# Reading a nanobody interface with a Devosia DUF1871 protein

The starting design is a nanobody that rests its three CDR loops and part of its framework against helices and nearby loops of its target, a DUF1871 domain-containing protein from Devosia. All structures and outcomes here are computational predictions, and none has been measured in an experiment.

Starting nanobody: QVQLQESGGGLVQAGGSLRLSCAASGSISSNAIMGWYRQAPGKQREFVAISYRSETEYAGSVKGRFTISRDNAKNTVYLQMNSLEPEDTAVYYCNVNTRRGDYWGQGTQVTVSA

Target: MTLNLRRVEQALWKDWDPIGVHAMGGPRDEYDSYAPTVLRMLLAGTTEEELVTHLHAIETEQMGLDGARPYRAARALLRLALERGDGPTRSRV

Computed backbone of the complex, before any changes:
């Protein structure tokens, strides 16, 4: 099971964490509300820049942050999409 | 566990239409993401369309020609394919992505002749 809602929730908590909830030992479900849309973007084959733009808009518009664009978090999420089929050769009929 | 059964594939001439169906076993949450992917011989599987709640998303190559829809009462997702082109020839796979898993059908062949 390489790509599902639970995996996206975990990655947002671990690899995104824009307000530092993971670092401070806060609730693991803090970012769960953002996961369905991110999962949909990954399933539809989003690009790194599209995903960065989406995450950054959340940071600025909903969280009031003013920081660097979250390329590290976007790459971690895209890695889940690359792992989805356990490689392209196993997904072939 | 979710099992998927696709139907509706076949041979059609360019410009024609087909409607694919995918029935899912068991109860599928309205929050499940249901979709279609395709794989042509010698190519990687590619995204075609997804449906999530009231939202839809399409690959650019099929936008305006294909329509995804779902019937939650029947646990079924559909793909209406219009203005078919030879480049649409592929095995089409149904996909259901839930909180617990990522489920695939066995695929249905669509062949579009020139």
């Amino acid at each position: 099971m390489t790509l599902n809602l639970r995996r996206v929730e975990q990655a947002l908590w671990k690899d995104w964490d824009p307000i530092g909830v993971h670092a401070m030992g806060g609730p693991r479900d803090e970012y769960d509300s953002y996961a369905p849309t991110v999962l949909r973007m990954l399933l539809a084959g989003t690009t790194e820049e599209e995903l960065v733009t989406h995450l950054h808009a959340i940071e600025t518009e909903q969280m009031g942050l003013d920081g660097a664009r979250p390329y590290r978090a976007a790459r971690a999420l895209l890695r889940l999409a690359l792992e989805r089929g356990d490689g392209p050769t196993r997904s072939r009929v | 566990q979710v099992q998927l059964q696709e139907s509706g594939g076949g041979l059609v001439q360019a410009g024609g239409s087909l409607r694919l169906s995918c029935a899912a076993s068991g109860s599928i949450s309205s929050n499940a993401i249901m979709g279609w992917y395709r794989q042509a011989p010698g190519k990687q599987r590619e995204f075609v369309a997804i449906s999530y709640r009231s939202e839809t998303e399409y690959a650019g190559s099929v936008k305006g020609r294909f329509t995804i829809s779902r019937d939650n009462a029947k646990n079924t997702v559909y793909l209406q394919m219009n203005s078919l082109e030879p480049e649409d020839t592929a095995v089409y796979y149904c996909n259901v992505n839930t909180r617990r898993g990522d489920y695939w059908g066995q695929g249905t062949q669509v062949t579009v002749s020139a």

Numbering runs sequentially along each chain and follows no antibody scheme. The binder's I33 and F47 lie against a hydrophobic patch formed by target L39, L43 and A44, while CDR2 gathers around target R40. CDR3 meets the target's N-terminal stretch, and binder Y37, N95, D102 and W104 surround target R84.

Each trial mutates the working design, the best so far, and is compared with it.

## CDR3 and the CDR2 contact with target R40

Trial 1. Binder N95 hydrogen-bonds to target R84. What happens when N95E offers that arginine a negative charge?

Result: The variant is expected to be a far weaker binder, and it has no reliable bound position. The charges are complementary, but glutamate may be too long for this site.

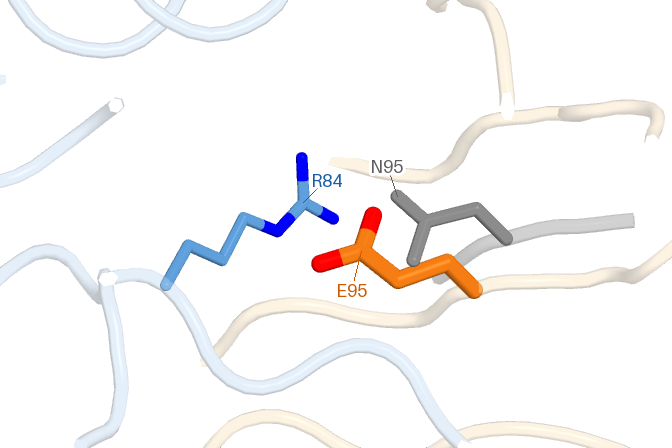
N95E beside target R84, with the old side chain in gray, the new one in orange and the target in blue. In every panel, a dashed line is a polar contact in that particular model; the text counts only contacts that most of the models share.

Trial 2. Binder Y52 rests against target P36 and R40, while binder R100 grazes target N4. How do Y52F and R100V fare together?

Result: The pair is predicted to be tolerated, with no clear gain, and is not kept. F52 retains the packing, which suggests the hydroxyl is dispensable. Backbone hydrogen bonds now join binder R99 and V100 to target N4 through R6, and binder W104 meets target P88, yet these additions bring no evident benefit.

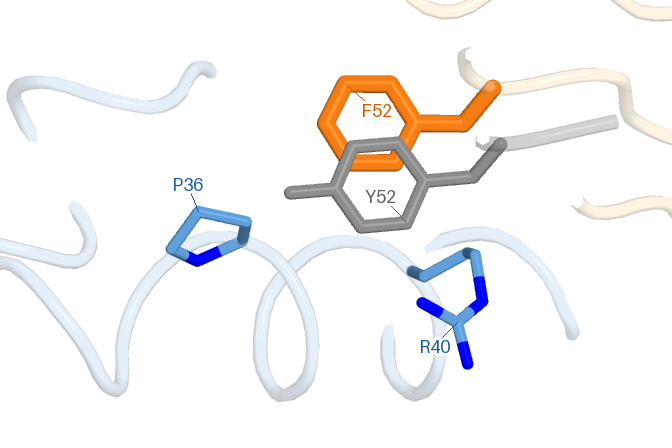
Y52F with target P36 and R40.

Trial 3. Binder R99 lies against target L5 and forms a salt bridge with E9. What does the shorter, neutral side chain of R99T do?

Result: It is predicted to destabilize the complex, and the nanobody's placement becomes uncertain. Threonine probably lacks the reach to engage both L5 and E9.

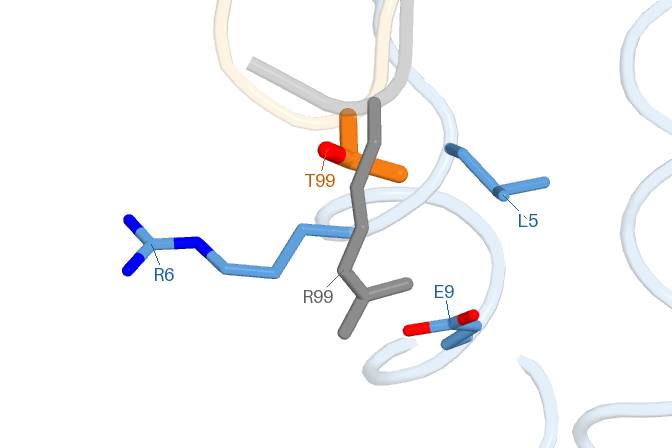
R99T with target L5, R6 and E9.

Trial 4. Binder N97 hydrogen-bonds to the backbone of target L3 and touches L43. How does N97D, similar in shape but charged, compare?

Result: N97D is inferior by the score and yields no dependable model of the complex. Aspartate lacks the amide's hydrogen-bond donor, and its charge may be costly beside a leucine.

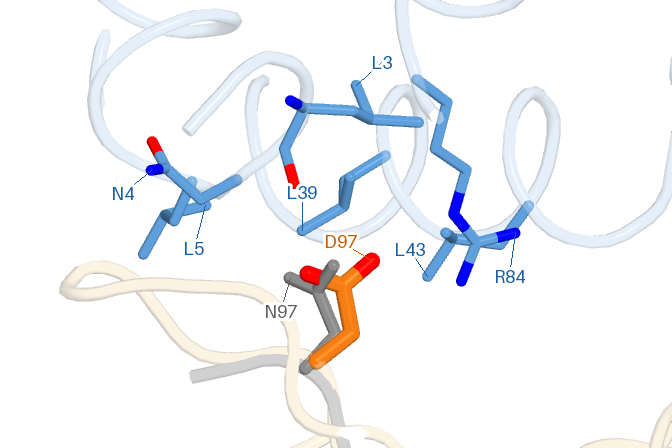
N97D, overlaid on the earlier design's pose, near target L3, L39 and L43.

Trial 5. Y52H puts a smaller, nitrogen-containing ring where the binder's tyrosine contacts target P36 and R40. What follows?

Result: The mutation is predicted to be advantageous and enters the working design. H52 both lies against R40 and hydrogen-bonds to it, which may explain the gain. Elsewhere, binder E55 loses its salt bridge to R40, binder R99 trades packing against target L5 for a backbone hydrogen bond with R6, and binder W104 reaches target P88.

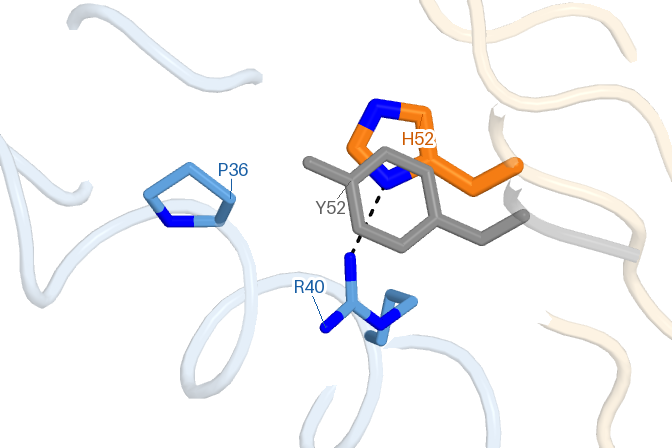
Y52H with target P36 and R40.

## Around target R84 and the N-terminus

Trial 6. How does histidine fare in N95H, replacing the binder asparagine that hydrogen-bonds to target R84?

Result: A much weaker binder is expected, with no trustworthy bound arrangement. Glutamate and histidine are both larger than asparagine, so space here may be tight.

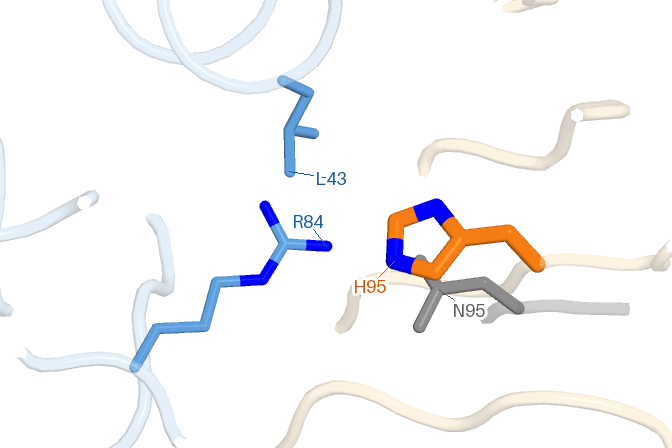
N95H with target L43 and R84.

Trial 7. Binder D102 forms a salt bridge with target R84. What is the effect of D102T, which stays small and polar but has no charge?

Result: It is predicted to be severely damaging, and the binding mode is left unresolved. Losing the charge pair with R84 is the likely cause.

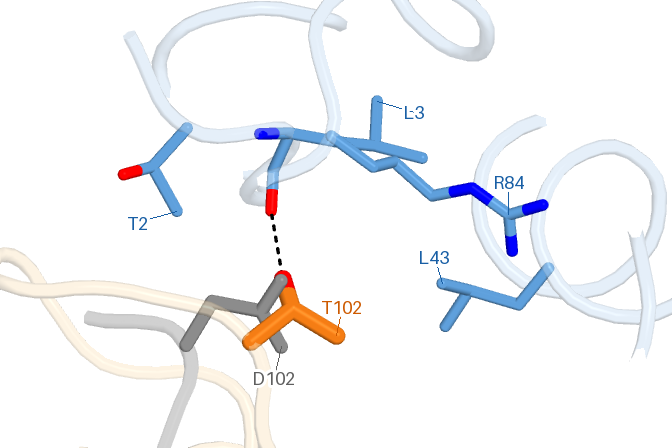
D102T with target T2, L3, L43 and R84.

Trial 8. Binder G101 only brushes target T2 and N4. What happens when G101R adds a long, charged side chain?

Result: Predicted binding is essentially unchanged, so glycine stays. Arginine makes the same faint contact, and its side chain probably extends into solvent.

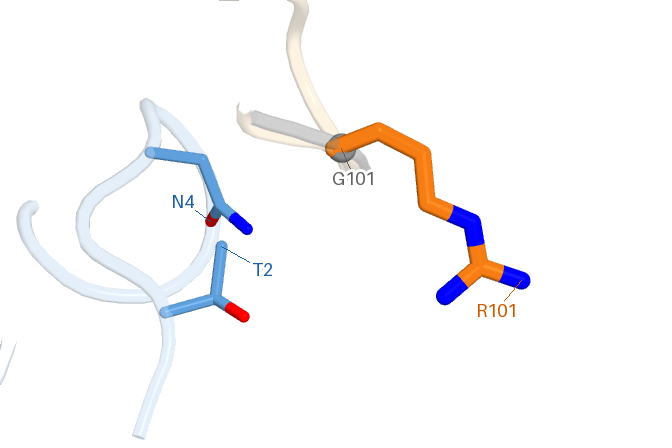
G101R with target T2 and N4.

## The edge of CDR2 and the length of CDR3

Trial 9. In the working design, binder E57 forms a salt bridge with target R40. What comes of shortening it by one carbon with E57D?

Result: The mutation is predicted to be tolerated, but it offers no advantage and is set aside. D57 loses the bridge and merely skims target A44, so that charge pair seems dispensable.

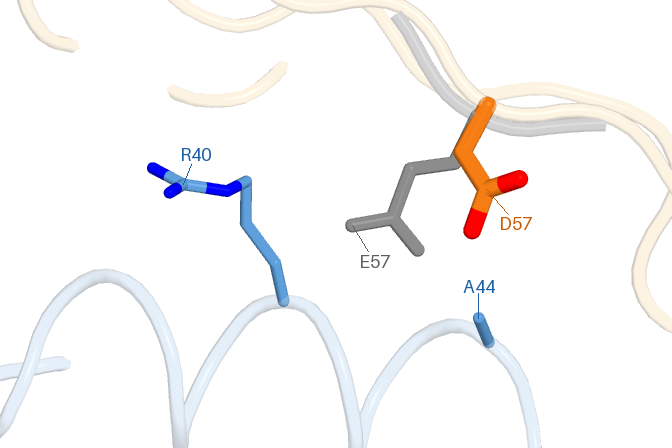
E57D with target R40 and A44.

Trial 10. Binder R99 pairs with target E9 and bonds to the backbone of R6, while binder D102 pairs with target R84. What if R99I and D102Y replace both charges?

Result: Together they are predicted to destabilize the complex greatly, and no convincing placement emerges. Trial 7 makes the loss of D102 a plausible cause, though the two effects cannot be separated.

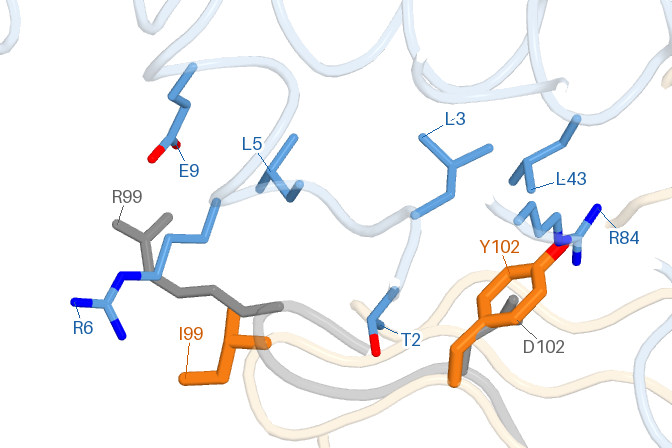
R99I and D102Y, overlaid on the earlier design's pose, near target R6, E9 and R84.

Trial 11. Binder N97 sits against target L43 and bonds to the L3 backbone. How does the long, positive side chain of N97R fare?

Result: The variant is far inferior by the score, and its contacts cannot be assigned reliably. Taken with N97D, this suggests a site suited to a compact, neutral amide.

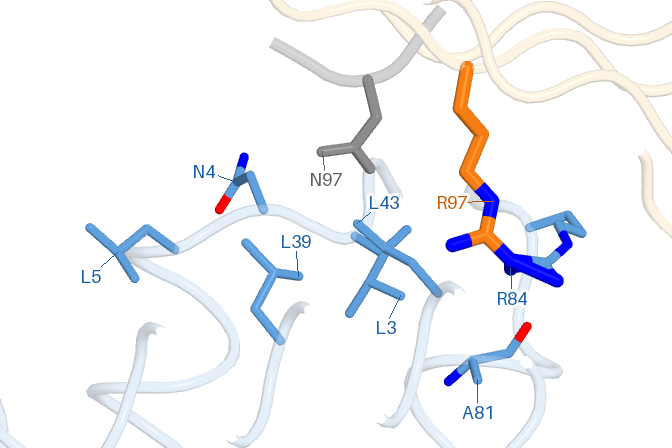
N97R among target L3, L5, L39, L43 and R84.

Trial 12. What happens when E57Y substitutes an aromatic ring for the binder glutamate that pairs with target R40?

Result: This is expected to be a far weaker binder, with no settled position on the target. Since E57D gives up the salt bridge harmlessly, the ring's bulk or the loss of negative charge altogether is the likelier problem.

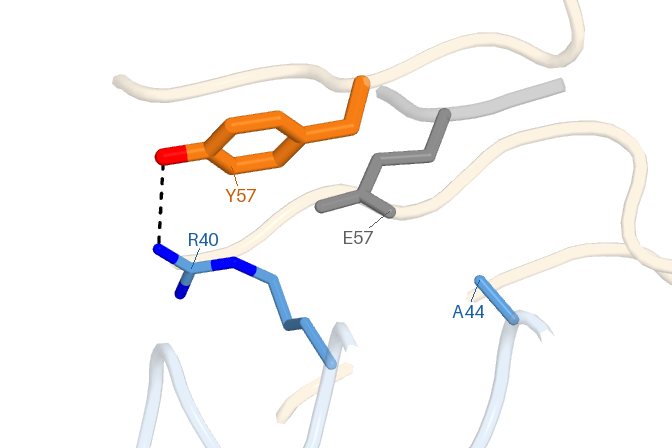
E57Y with target R40 and A44.

Trial 13. Binder R100 makes a backbone hydrogen bond to target N4 and lies near target R6, another positive charge. What does neutralizing it with R100Q do?

Result: The two designs are about level by the score, and R100 remains. Q100 has only slight contact with N4. Binder R99 shifts its backbone bond from R6 to N4 and now has its own charge near R6, perhaps offsetting any relief.

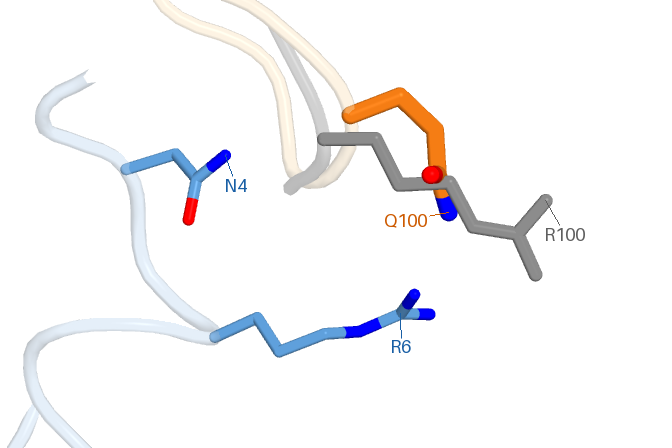
R100Q with target N4 and R6.

Trial 14. Binder H52 touches and hydrogen-bonds to target R40, and binder E57 pairs with the same arginine. How does the combination of H52Q and E57Y compare?

Result: It is predicted to be highly damaging and leaves the bound geometry in doubt. E57Y alone does similar harm, so little can be learned about glutamine at 52.

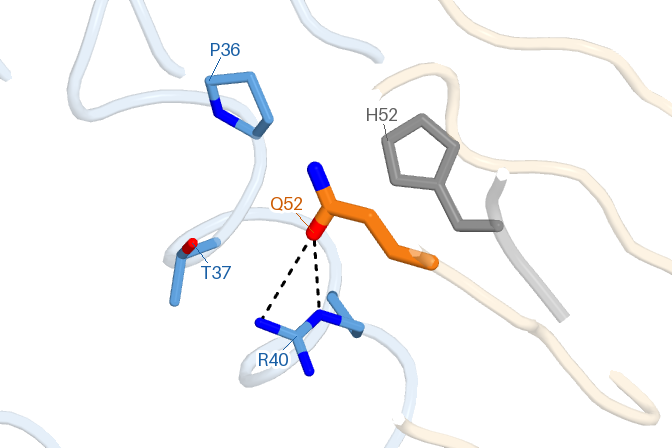
H52Q with target P36, T37 and R40.

Trial 15. Binder N97 contacts target L3 and L43, and binder D102 bridges to target R84. What if N97V and D102W make both positions hydrophobic?

Result: The complex is predicted to be strongly destabilized, with no credible arrangement of the partners. Neither replacement can reproduce the original polar interaction, so either or both may be responsible.

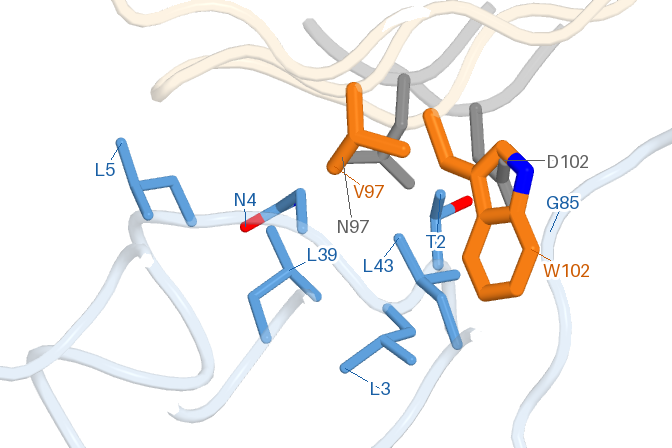
N97V and D102W near target L3, L39, L43 and G85.

## Beside target R6 and R40

Trial 16. Binder R100 bonds through its backbone to target N4 and sits close to R6. What does reversing its charge with R100D do?

Result: The variant is expected to be a stronger binder and becomes the working design, retaining H52. D100 keeps the N4 bond and forms a salt bridge with R6. Because neutral glutamine makes little difference, the gain probably owes more to this new attraction than to removing repulsion.

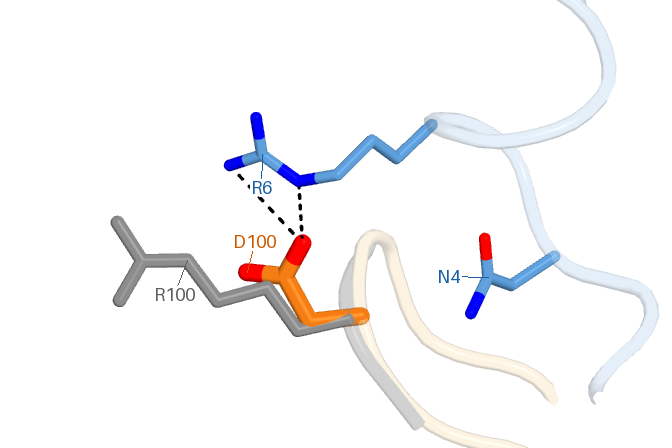
R100D with target N4 and R6.

Trial 17. Binder I50 presses against target R40. What is the effect of trimming one carbon with I50V?

Result: A far weaker binder is predicted. V50 keeps no consistent contact with the target, suggesting that isoleucine's extra length is needed to reach R40, whose hydrocarbon stem offers a nonpolar surface.

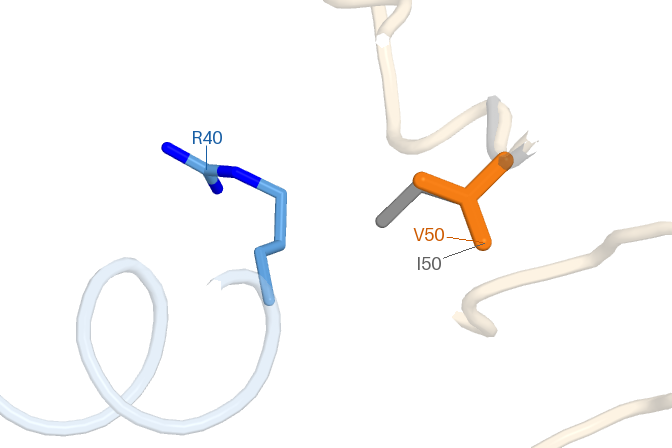
I50V beside target R40.

Trial 18. How does I50S fare, offering a small polar side chain where the binder's isoleucine meets target R40?

Result: It is greatly inferior by the score, and the nanobody cannot be positioned with confidence. Serine is smaller even than valine, and its hydroxyl apparently cannot make up for the lost packing.

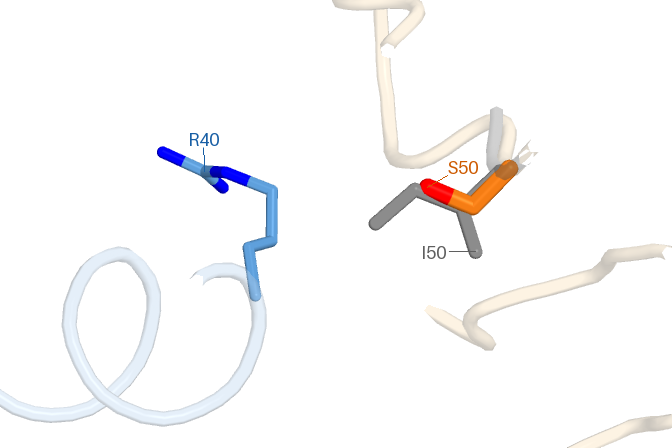
I50S, overlaid on the earlier design's pose, beside target R40.

Trial 19. Binder R99 pairs with target E9 and bonds to the backbone of R6, close to that residue's positive charge. Binder D100 bonds to target N4 and pairs with R6. What happens when R99Y and D100T make both positions neutral?

Result: The pair is predicted to stabilize the complex, and both mutations are kept. Y99 lies against L5, R6 and E9, hydrogen-bonds to E9, and makes backbone-to-backbone bonds with L5 and R6. T100 holds the N4 bond and rests on R6. Broader packing and less repulsion may outweigh the lost salt bridges, but neither mutation can be credited alone.

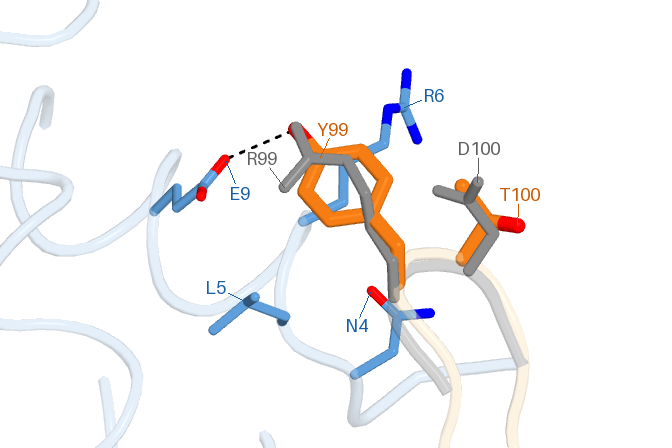
R99Y and D100T with target N4, L5, R6 and E9.

## What the target wants from a binder

The best design comes from trial 19. It differs from the start by Y52H, R99Y and R100T, has a confidently modelled interface, and is expected to be a far stronger binder.

Final nanobody: QVQLQESGGGLVQAGGSLRLSCAASGSISSNAIMGWYRQAPGKQREFVAISHRSETEYAGSVKGRFTISRDNAKNTVYLQMNSLEPEDTAVYYCNVNTYTGDYWGQGTQVTVSA

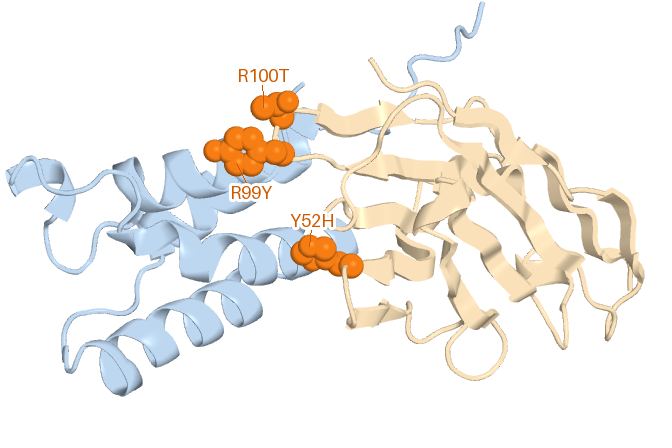
The whole final complex, with the target in pale blue, the binder in pale orange and the side chains that differ from the start as orange spheres.

The predictions favor a closely fitted polar core: asparagine at binder 95 and aspartate at 102 for target R84, and asparagine at 97 for the target's L3 backbone. Binder I33, Y37, F47 and W104 supply surrounding contacts, although no trial probes them. At target R40, the models prefer isoleucine's nonpolar reach at binder 50 and a histidine that both packs and hydrogen-bonds at 52.

Along target N4 to E9, the favored combination is tyrosine at binder 99 with threonine at 100. When 99 is arginine, aspartate at 100 is also predicted to help. Binder 101 accepts arginine, and 57 accepts a shorter acid.

The predictions argue against shrinking binder I50, enlarging N95, charging N97, neutralizing D102, or placing threonine at 99 or tyrosine at 57. Although the target presents several arginines, an added acid is favored only where it also appears to fit.